# Designing an antibody Fv against a Rhodomicrobium phage tail assembly protein

An isoleucine at the end of a helix is the landmark of this site on a phage tail assembly protein from Rhodomicrobium. Loops from both chains of the starting antibody meet around it, and just beyond it runs a tail rich in lysine and arginine. All structures and outcomes here are computed predictions, not measurements.

Target: MAAPAKETIYKLLVPVTFEGSERTEIKLRRVKARDIRDLEREDAGSAQTFFLISRLSGWPPEGVEEMDAADIEGVATIIEGFIGKKRPRR

Starting design: VH: EVKLVESGGGLVKPGGSLKLSCAASGFKGFSPGMSWIRQTPEKRLEWVATIYTSNGDTYYPDSVKGRFTISKDNARNTLYLQMSSLRSGDTALYYCTRSEGIFRIILVWGQGTTVTVSS VL: DVLMTQTPLSLPVSLGDQASISCRSSQSLLLSYGIQGLEWYLQKPGQSPKLLIYKASKRLSGVPDRFSGSGSGTDFTLKISRVEAEDLGVYYCFQNLEGPLTFGSGTKLEIK

In silico complex, binder last:
């Protein structure tokens, strides 16, 4: 079977516009150990989440800050999967 | 600045029902969800319910599944816990909590509201 | 379910002593990249619990450096290098790696 994808594409529920361009999807590269190391400099909680989304997508912080809350949750779920954290069972 | 205030606790007989409320104010930043966590008379902490604020998904341990329902009213910025078929083992101080970030750490706890289930 | 076992249940100390609290999980709390999904909370008398340490060893901003967390996998320790009166209360370890979310039984830190 093929090697793991280098990027994961998440289609936004709500498009985001920044730098004069509308974005309908966000591409996330795989997490590297240096991303987790550098995350330590951010305040715990939402700042760390926004840091990772910006870092993995290449989006500027202002673009990430305009994302719909449901899209933040969707992307965060992908990132949680990269680090092995699971949601509570239904 | 962020505050969670619970209400609605009281004395209830076994088999009874009760609805707890949690008024939220002063929110900042992303929050993947809010939860109810209870503290028993023996001082054990037990997770009771979680709702994810963005999509409304809910999660429960088996001990309360089918008896408790977590919900929210965005217009009133209020979280609820509807409890039914109450048992003596449900006697506890019920905390409303807010988790934050990718690690879902619990940064805010309310003061709690007491539920006593007694004959 | 992930069972969280804390010892001791009661820890009497004198002010200035070192204190050490153990938490053992029934399953590994190791996530990718060496992340340990273990948190420590303190409930001071008459107050709600508050987070001290997450990822087993990372202090929340504002937590004094006399608190240190360590451990990996299934065995974790919280140490207080010099106990102060404000440190008294009940300490809980917590995992949110896997549902149901579970707390340890608590360790009461109190003055002899």
């Amino acid at each position: 079977m093929a090697a793991p994808a280098k990027e994961t594409i998440y289609k936004l529920l709500v498009p985001v516009t920044f730098e004069g361009s509308e974005r309908t999807e966000i591409k996330l590269r795989r997490v590297k150990a240096r991303d987790i190391r550098d995350l330590e400099r951010e305040d715990a909680g939402s700042a760390q989440t926004f840091f990772l989304i910006s870092r993995l997508s290449g989006w500027p912080p202002e673009g990430v800050e305009e994302m719909d809350a449901a899209d933040i949750e969707g992307v965060a779920t992908i990132i949680e999967g990269f680090i092995g954290k699971k949601r509570p069972r239904r | 600045e962020v505050k969670l205030v619970e209400s609605g606790g009281g004395l209830v007989k076994p088999g009874g029902s009760l609805k707890l409320s949690c008024a939220a104010s002063g929110f900042k930043g992303f929050s993947p969800g809010m939860s109810w966590i209870r503290q028993t008379p023996e001082k054990r902490l037990e997770w009771v319910a979680t709702i994810y604020t963005s999509n409304g998904d809910t999660y429960y341990p088996d001990s309360v599944k089918g008896r408790f329902t977590i919900s929210k009213d965005n217009a009133r910025n209020t979280l609820y816990l509807q409890m039914s078929s109450l048992r003596s083992g449900d006697t506890a101080l019920y905390y409303c909590t807010r988790s934050e970030g990718i690690f879902r750490i619990i940064l805010v706890w309310g003061q709690g509201t007491t539920v006593t289930v007694s004959s | 379910d992930v069972l969280m076992t804390q010892t001791p249940l009661s820890l009497p100390v004198s002010l200035g002593d070192q204190a050490s609290i153990s938490c053992r999980s029934s399953q590994s709390l190791l996530l990718s990249y060496g992340i340990q999904g273990l948190e420590w909370y303190l409930q001071k008398p008459g107050q709600s619990p508050k987070l001290l340490i997450y990822k087993a060893s990372k202090r929340l901003s504002g937590v004094p450096d006399r608190f240190s967390g360590s451990g990996s996998g299934t065995d974790f320790t919280l140490k207080i290098s010099r106990v102060e009166a404000e440190d008294l209360g009940v300490y809980y370890c917590f995992q949110n790696l896997e549902g149901p979310l579970t707390f340890g039984s608590g360790t009461k830190l109190e003055i002899k």

Binder residues carry H: for the heavy chain or L: for the light chain, while target residues, such as that isoleucine, Ile83, have no prefix. Numbering is sequential along each chain.

## 1. H:R104Y

With H:R104Y, the binder is predicted to hold the target about as firmly as the starting design, which remains the running best. In CDR-H3, H:Arg104 forms a salt bridge with Glu80 but lies near the like charges of Lys85 and Arg87. Tyrosine removes that charge and hydrogen bonds to Glu80 and Arg87. Losing the salt bridge and several bonds to the target's backbone may offset the benefit.

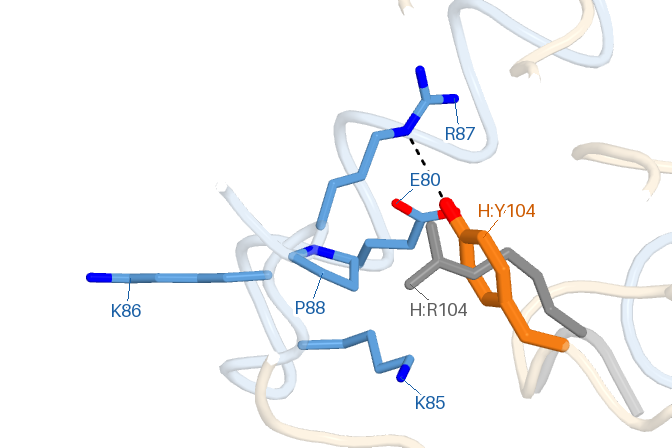
H:R104Y, with the old side chain gray, the new one orange, and target residues including Glu80, Lys85 and Arg87 blue. Here and below, any dashes link polar atoms that lie close in one sampled model; a bond that most other predictions lack is treated as absent in the text.

## 2. H:G101T

In silico, the H:G101T variant's affinity is on par with the running best, so glycine stays. This CDR-H3 glycine only grazes the target, whereas threonine hydrogen bonds to Thr49 and rests against Ala76. However, neighbouring H:Ile102 loses its own backbone bond to Thr49, which suggests an exchange of contacts with little net gain.

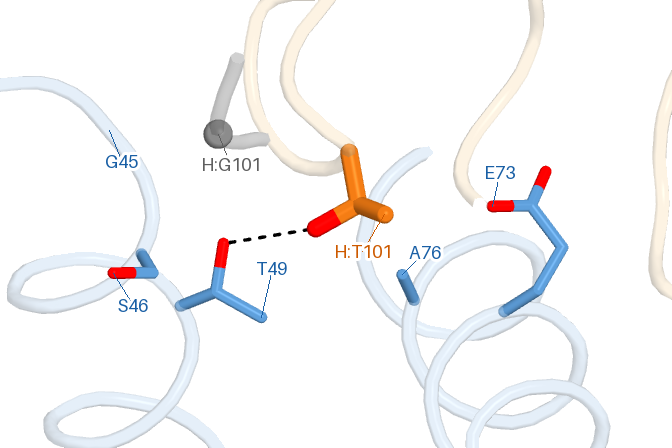
H:G101T beside the target's Gly45, Ser46, Thr49 and Ala76.

## 3. H:Y59W

Predicted binding strength for the H:Y59W variant seems level with the running best, and the edit is dropped. H:Tyr59 in CDR-H2 already lies along Pro88, Arg89 and Arg90. Tryptophan covers the same residues and adds a hydrogen bond to the Arg89 backbone, perhaps worth little so near the end of the chain.

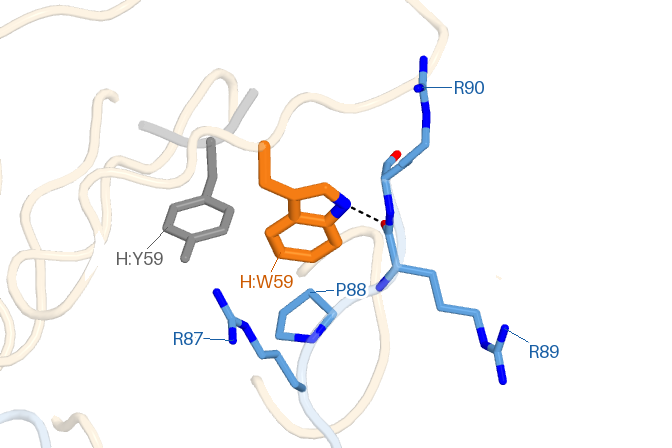
H:Y59W with the target's tail from Arg87 to Arg90.

## 4. H:R104Q

As for H:R104Q, the modelled binder ends up binding about as well as before, and the running best is unchanged. Glutamine replaces the salt bridge to Glu80 with a neutral hydrogen bond and still leans on Lys85. Taking the positive charge away from the basic tail is apparently not enough by itself.

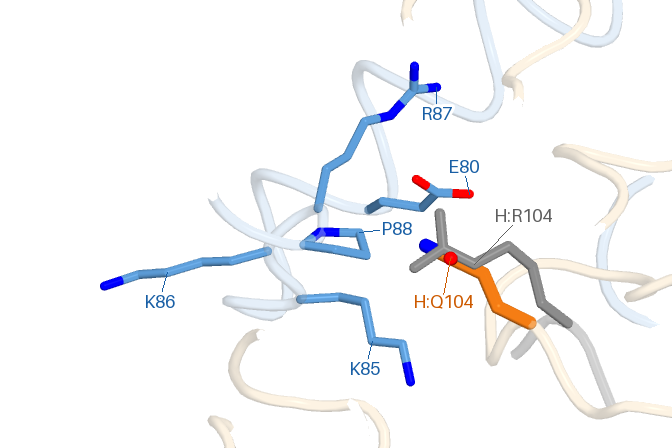
H:R104Q among the target's Glu80, Lys85, Lys86 and Arg87.

## 5. H:R104W

With H:R104W, the binder is predicted to hold the target more firmly, and this variant becomes the running best. Tryptophan gives up arginine's salt bridge but hydrogen bonds to Glu80 and fits against Glu80, Lys85 and Arg87. Nearby, H:Glu100 gains contacts with Gly45 and Ser46, while H:Trp47 and L:Leu101 let go of Pro88.

Tyrosine and glutamine also remove the charge and bond to Glu80, so the likely difference is the broad indole ring, which offers more surface to the carbon stems of these long, charged side chains.

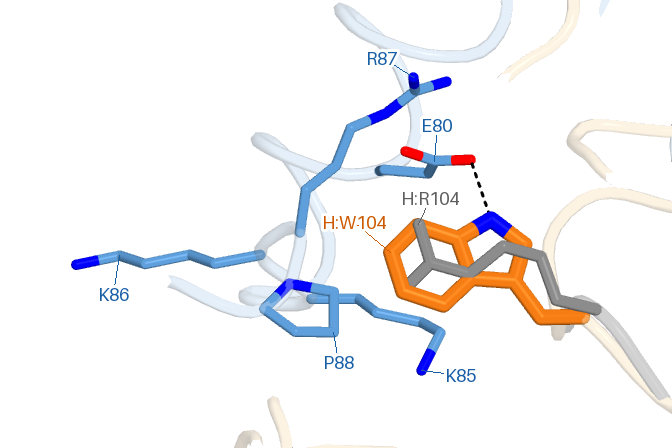
H:R104W with the target's Glu80 and Lys85 through Pro88.

## 6. L:K58S

In silico, the L:K58S variant's affinity improves over the running best, and the edit is carried forward. L:Lys58 in CDR-L2 presses against Glu40 and forms a salt bridge with it, whereas serine makes just a hydrogen bond. L:Tyr54 also settles against Gln48. Since L:Lys55 pairs with Glu40 in the starting design too, a second lysine may bring more crowding than attraction.

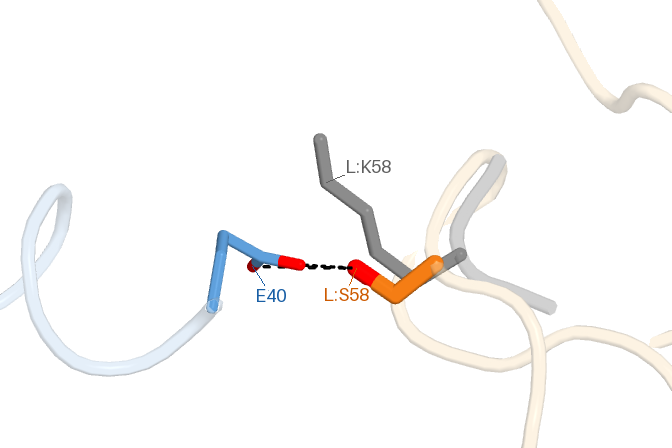
L:K58S next to the target's Glu40.

## 7. L:G99Y

Computed binding strength for the L:G99Y variant seems level with the running best, so glycine is retained. Tyrosine turns a glancing approach from CDR-L3 into close contact with Pro88. Meanwhile H:Trp104 loses its packing against Glu80, Arg87 and Pro88, so the two rings may be competing for the same stretch of tail.

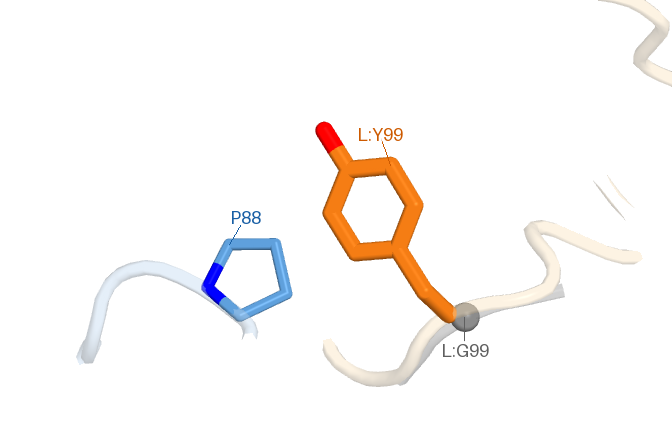
L:G99Y beside the target's Pro88.

## 8. L:S58H

As for L:S58H, the binder ends up binding worse in the prediction, and serine stays. Histidine preserves the hydrogen bond to Glu40 and adds packing against it, so a lost contact is not the explanation. Both lysine and histidine press on Glu40 and both trail serine, suggesting that this position prefers a small side chain.

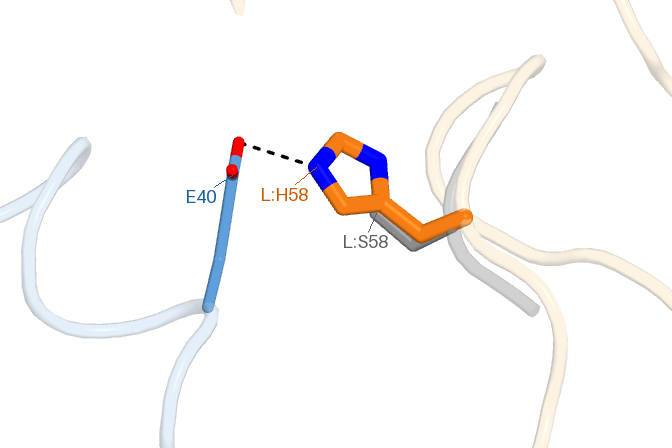
L:S58H next to the target's Glu40.

## 9. L:Y33F

With L:Y33F, the binder is expected to hold the target about as firmly as the running best, which keeps its tyrosine. Removing the hydroxyl from this CDR-L1 residue costs a hydrogen bond to the Val31 backbone. The ring still sits against Val31, Lys32, Ile36 and Ile83 and now reaches Ala33, so its fit on this largely nonpolar patch probably matters most.

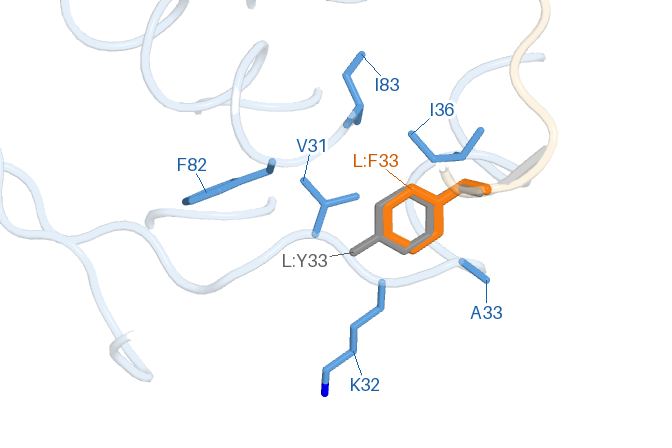
L:Y33F among the target's Val31, Lys32, Ala33, Ile36 and Ile83.

## 10. L:L31Q

In silico, the L:L31Q variant's affinity declines relative to the running best, and the edit is discarded. L:Leu31 in CDR-L1 rests on Lys85, which the more polar glutamine only brushes. H:Phe103 also loses contact with Ile83, and H:Trp104 loses packing against Glu80 and Arg87. Leucine may therefore help seat the neighbouring heavy-chain loop.

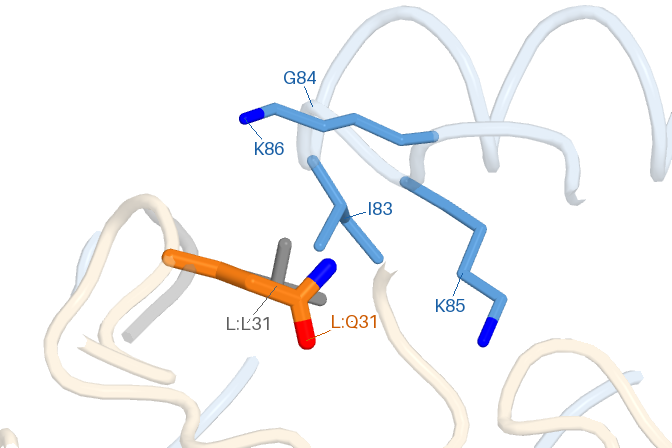
L:L31Q with the target's Ile83 through Lys86.

## 11. H:F30Y

Predicted binding strength for the H:F30Y variant seems higher than for the running best, which it replaces. H:Phe30 in CDR-H1 lies on Ile72, Glu73 and Ala76 and bonds to Ser46 through its backbone. Tyrosine keeps all of this, adds packing against Thr49 and Glu80, and hydrogen bonds to Glu80.

A hydroxyl suits a ring whose tip can reach a carboxylate. These gains apparently outweigh losing the H:Ser54 bond to Glu73 and the close contact of L:Leu31 with Lys85.

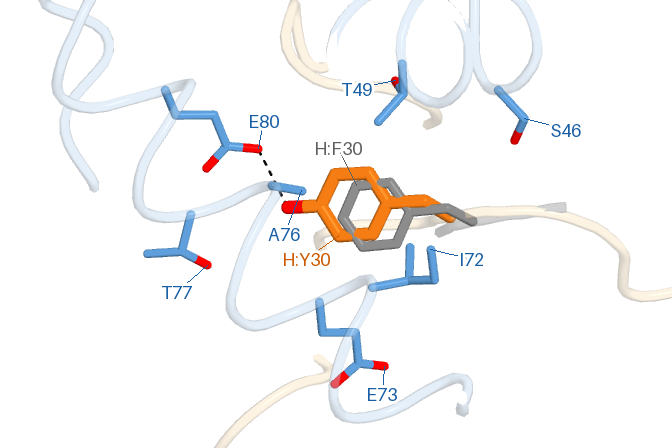
H:F30Y with the target's Ser46, Thr49, Ile72, Glu73, Ala76 and Glu80.

## 12. L:S32L

As for L:S32L, the modelled binder ends up binding about as well as before, so the edit is not kept. Leucine loses one of the hydrogen bonds that this CDR-L1 serine makes to Ile83. The packing and the bond between the two backbones both survive, and the latter needs no particular side chain.

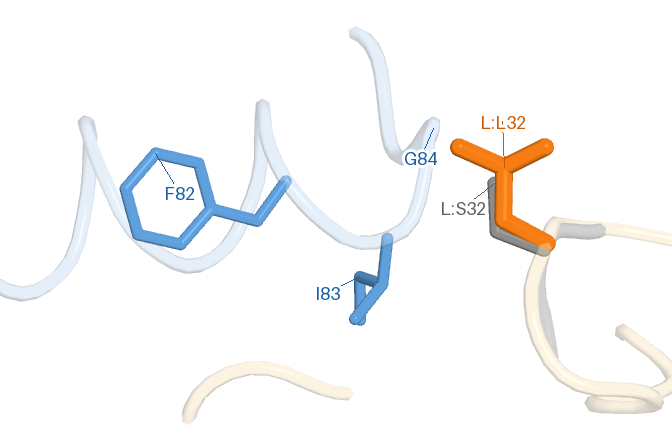
L:S32L beside the target's Phe82, Ile83 and Gly84.

## 13. L:S32M

With L:S32M, the binder is predicted to hold the target about as firmly as the running best, and serine again stays. Like leucine, methionine gives up serine's extra hydrogen bond while keeping the backbone pairing and packing with Ile83. The main chain seems to do most of the work here.

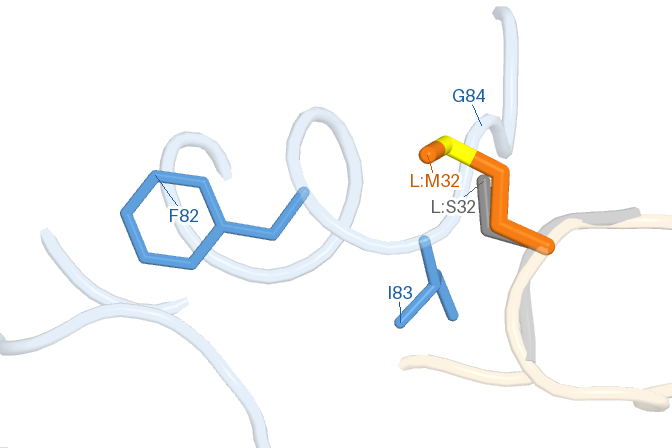
L:S32M beside the target's Phe82, Ile83 and Gly84.

## 14. L:L31V

In silico, the L:L31V variant's affinity falls below the running best, so leucine remains. By now L:Leu31 only skims Ile83, Gly84 and Lys85, and the shorter valine skims just the first two. L:Ser32 loses a hydrogen bond to Ile83 while L:Asn96 gains one to Lys85. These contacts do not clearly explain the decline, but the glutamine and valine results together suggest that leucine's shape matters.

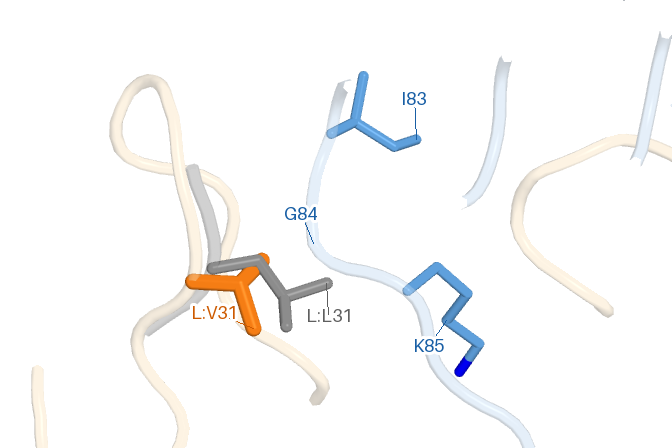
L:L31V near the target's Ile83, Gly84 and Lys85.

## 15. H:F103H

Computed binding strength for the H:F103H variant seems far lower than for the running best, and the edit is rejected. H:Phe103 in CDR-H3 nestles against Leu39 and Ile83, whereas histidine makes only faint contact with either. The smaller, more polar ring probably fills this hydrophobic space poorly and is more costly to remove from water.

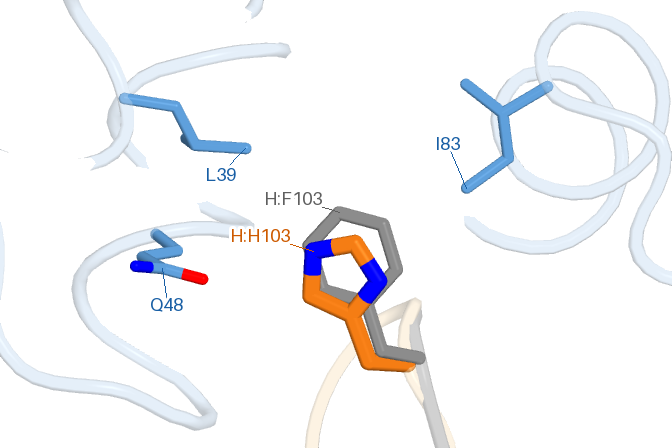
H:F103H among the target's Leu39, Gln48 and Ile83.

## 16. H:I102R

As for H:I102R, the binder ends up binding far worse in the prediction, and the running best stands. H:Ile102 in CDR-H3 fits against Thr49, Ala76 and Glu80, with a backbone hydrogen bond to Thr49. The arginine variant cannot be placed reliably on the target, so its contacts are unknown. A long, charged side chain plausibly does not fit between these helices, even with Glu80 nearby.

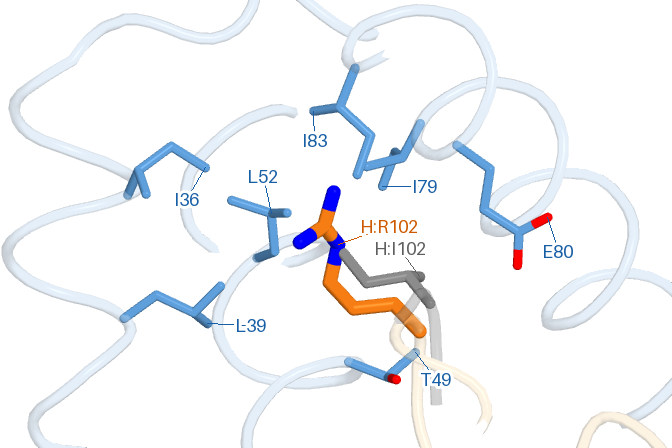
H:I102R with the target's Leu39, Thr49, Leu52, Ile79, Glu80 and Ile83.

## 17. L:Y54H

With L:Y54H, the binder is expected to hold the target about as firmly as before, and tyrosine is retained. Histidine at this framework position keeps the contact with Ala44 but loses the hydrogen bond to Gln48. L:Lys55 picks up a bond to Gln48, which may compensate.

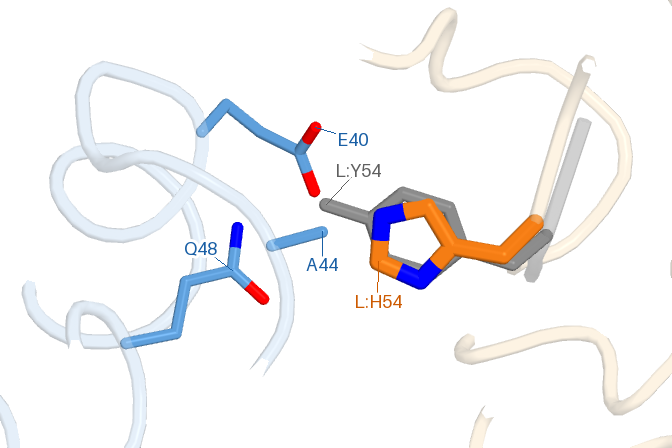
L:Y54H near the target's Glu40, Ala44 and Gln48.

## 18. L:N96L

In silico, the L:N96L variant's affinity declines relative to the running best, so asparagine stays. Both residues make the same backbone hydrogen bond from CDR-L3 to Lys85, leaving the result unexplained by contacts. One possibility is that a polar amide suits the surroundings of this lysine better than a hydrocarbon does.

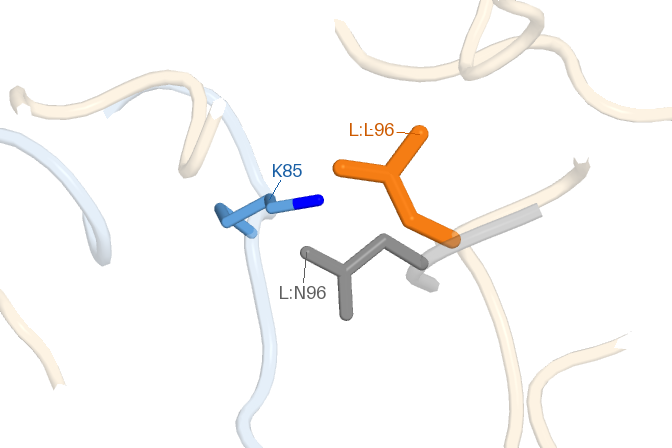
L:N96L beside the target's Lys85.

## The final design

The best design overall combines H:R104W, L:K58S and H:F30Y. It is predicted to bind far better than the starting design, and its interface is modelled with confidence.

Final design: VH: EVKLVESGGGLVKPGGSLKLSCAASGFKGYSPGMSWIRQTPEKRLEWVATIYTSNGDTYYPDSVKGRFTISKDNARNTLYLQMSSLRSGDTALYYCTRSEGIFWIILVWGQGTTVTVSS VL: DVLMTQTPLSLPVSLGDQASISCRSSQSLLLSYGIQGLEWYLQKPGQSPKLLIYKASSRLSGVPDRFSGSGSGTDFTLKISRVEAEDLGVYYCFQNLEGPLTFGSGTKLEIK

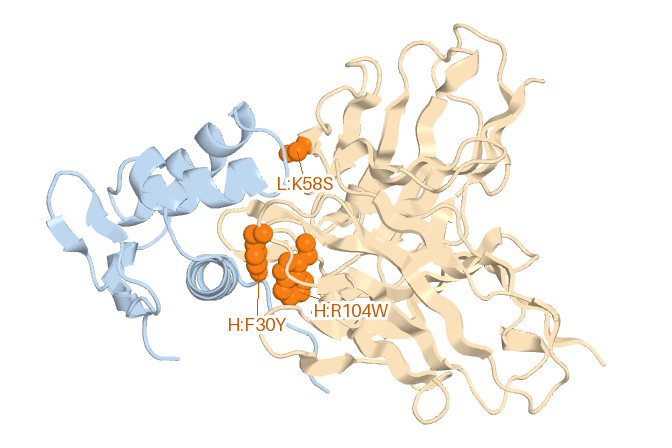
The whole final complex, with the target pale blue, the binder pale orange, and the side chains changed by H:F30Y, H:R104W and L:K58S as orange spheres.

## What this target wants from a binder

The predictions favor a hydrophobic centre in CDR-H3, with H:Ile102 against Thr49 and Ala76, and H:Phe103 against Leu39 and Ile83. Beside it, they favor aromatic residues that both pack against Glu80 and hydrogen bond to it: tyrosine at H:30 and tryptophan at H:104, where tyrosine and glutamine only match arginine.

On the light chain, they favor a small polar residue at L:58 facing Glu40, leucine at L:31 and asparagine at L:96. Either tyrosine or phenylalanine serves at L:33, and L:32 accepts several side chains that preserve its backbone bond to Ile83. Larger rings beside Pro88, at H:59 or L:99, bring no predicted gain.

Above all, the predictions argue against putting charged or polar side chains at H:102 and H:103. They also disfavor bulk at L:58, a shorter or more polar residue at L:31, and leucine at L:96.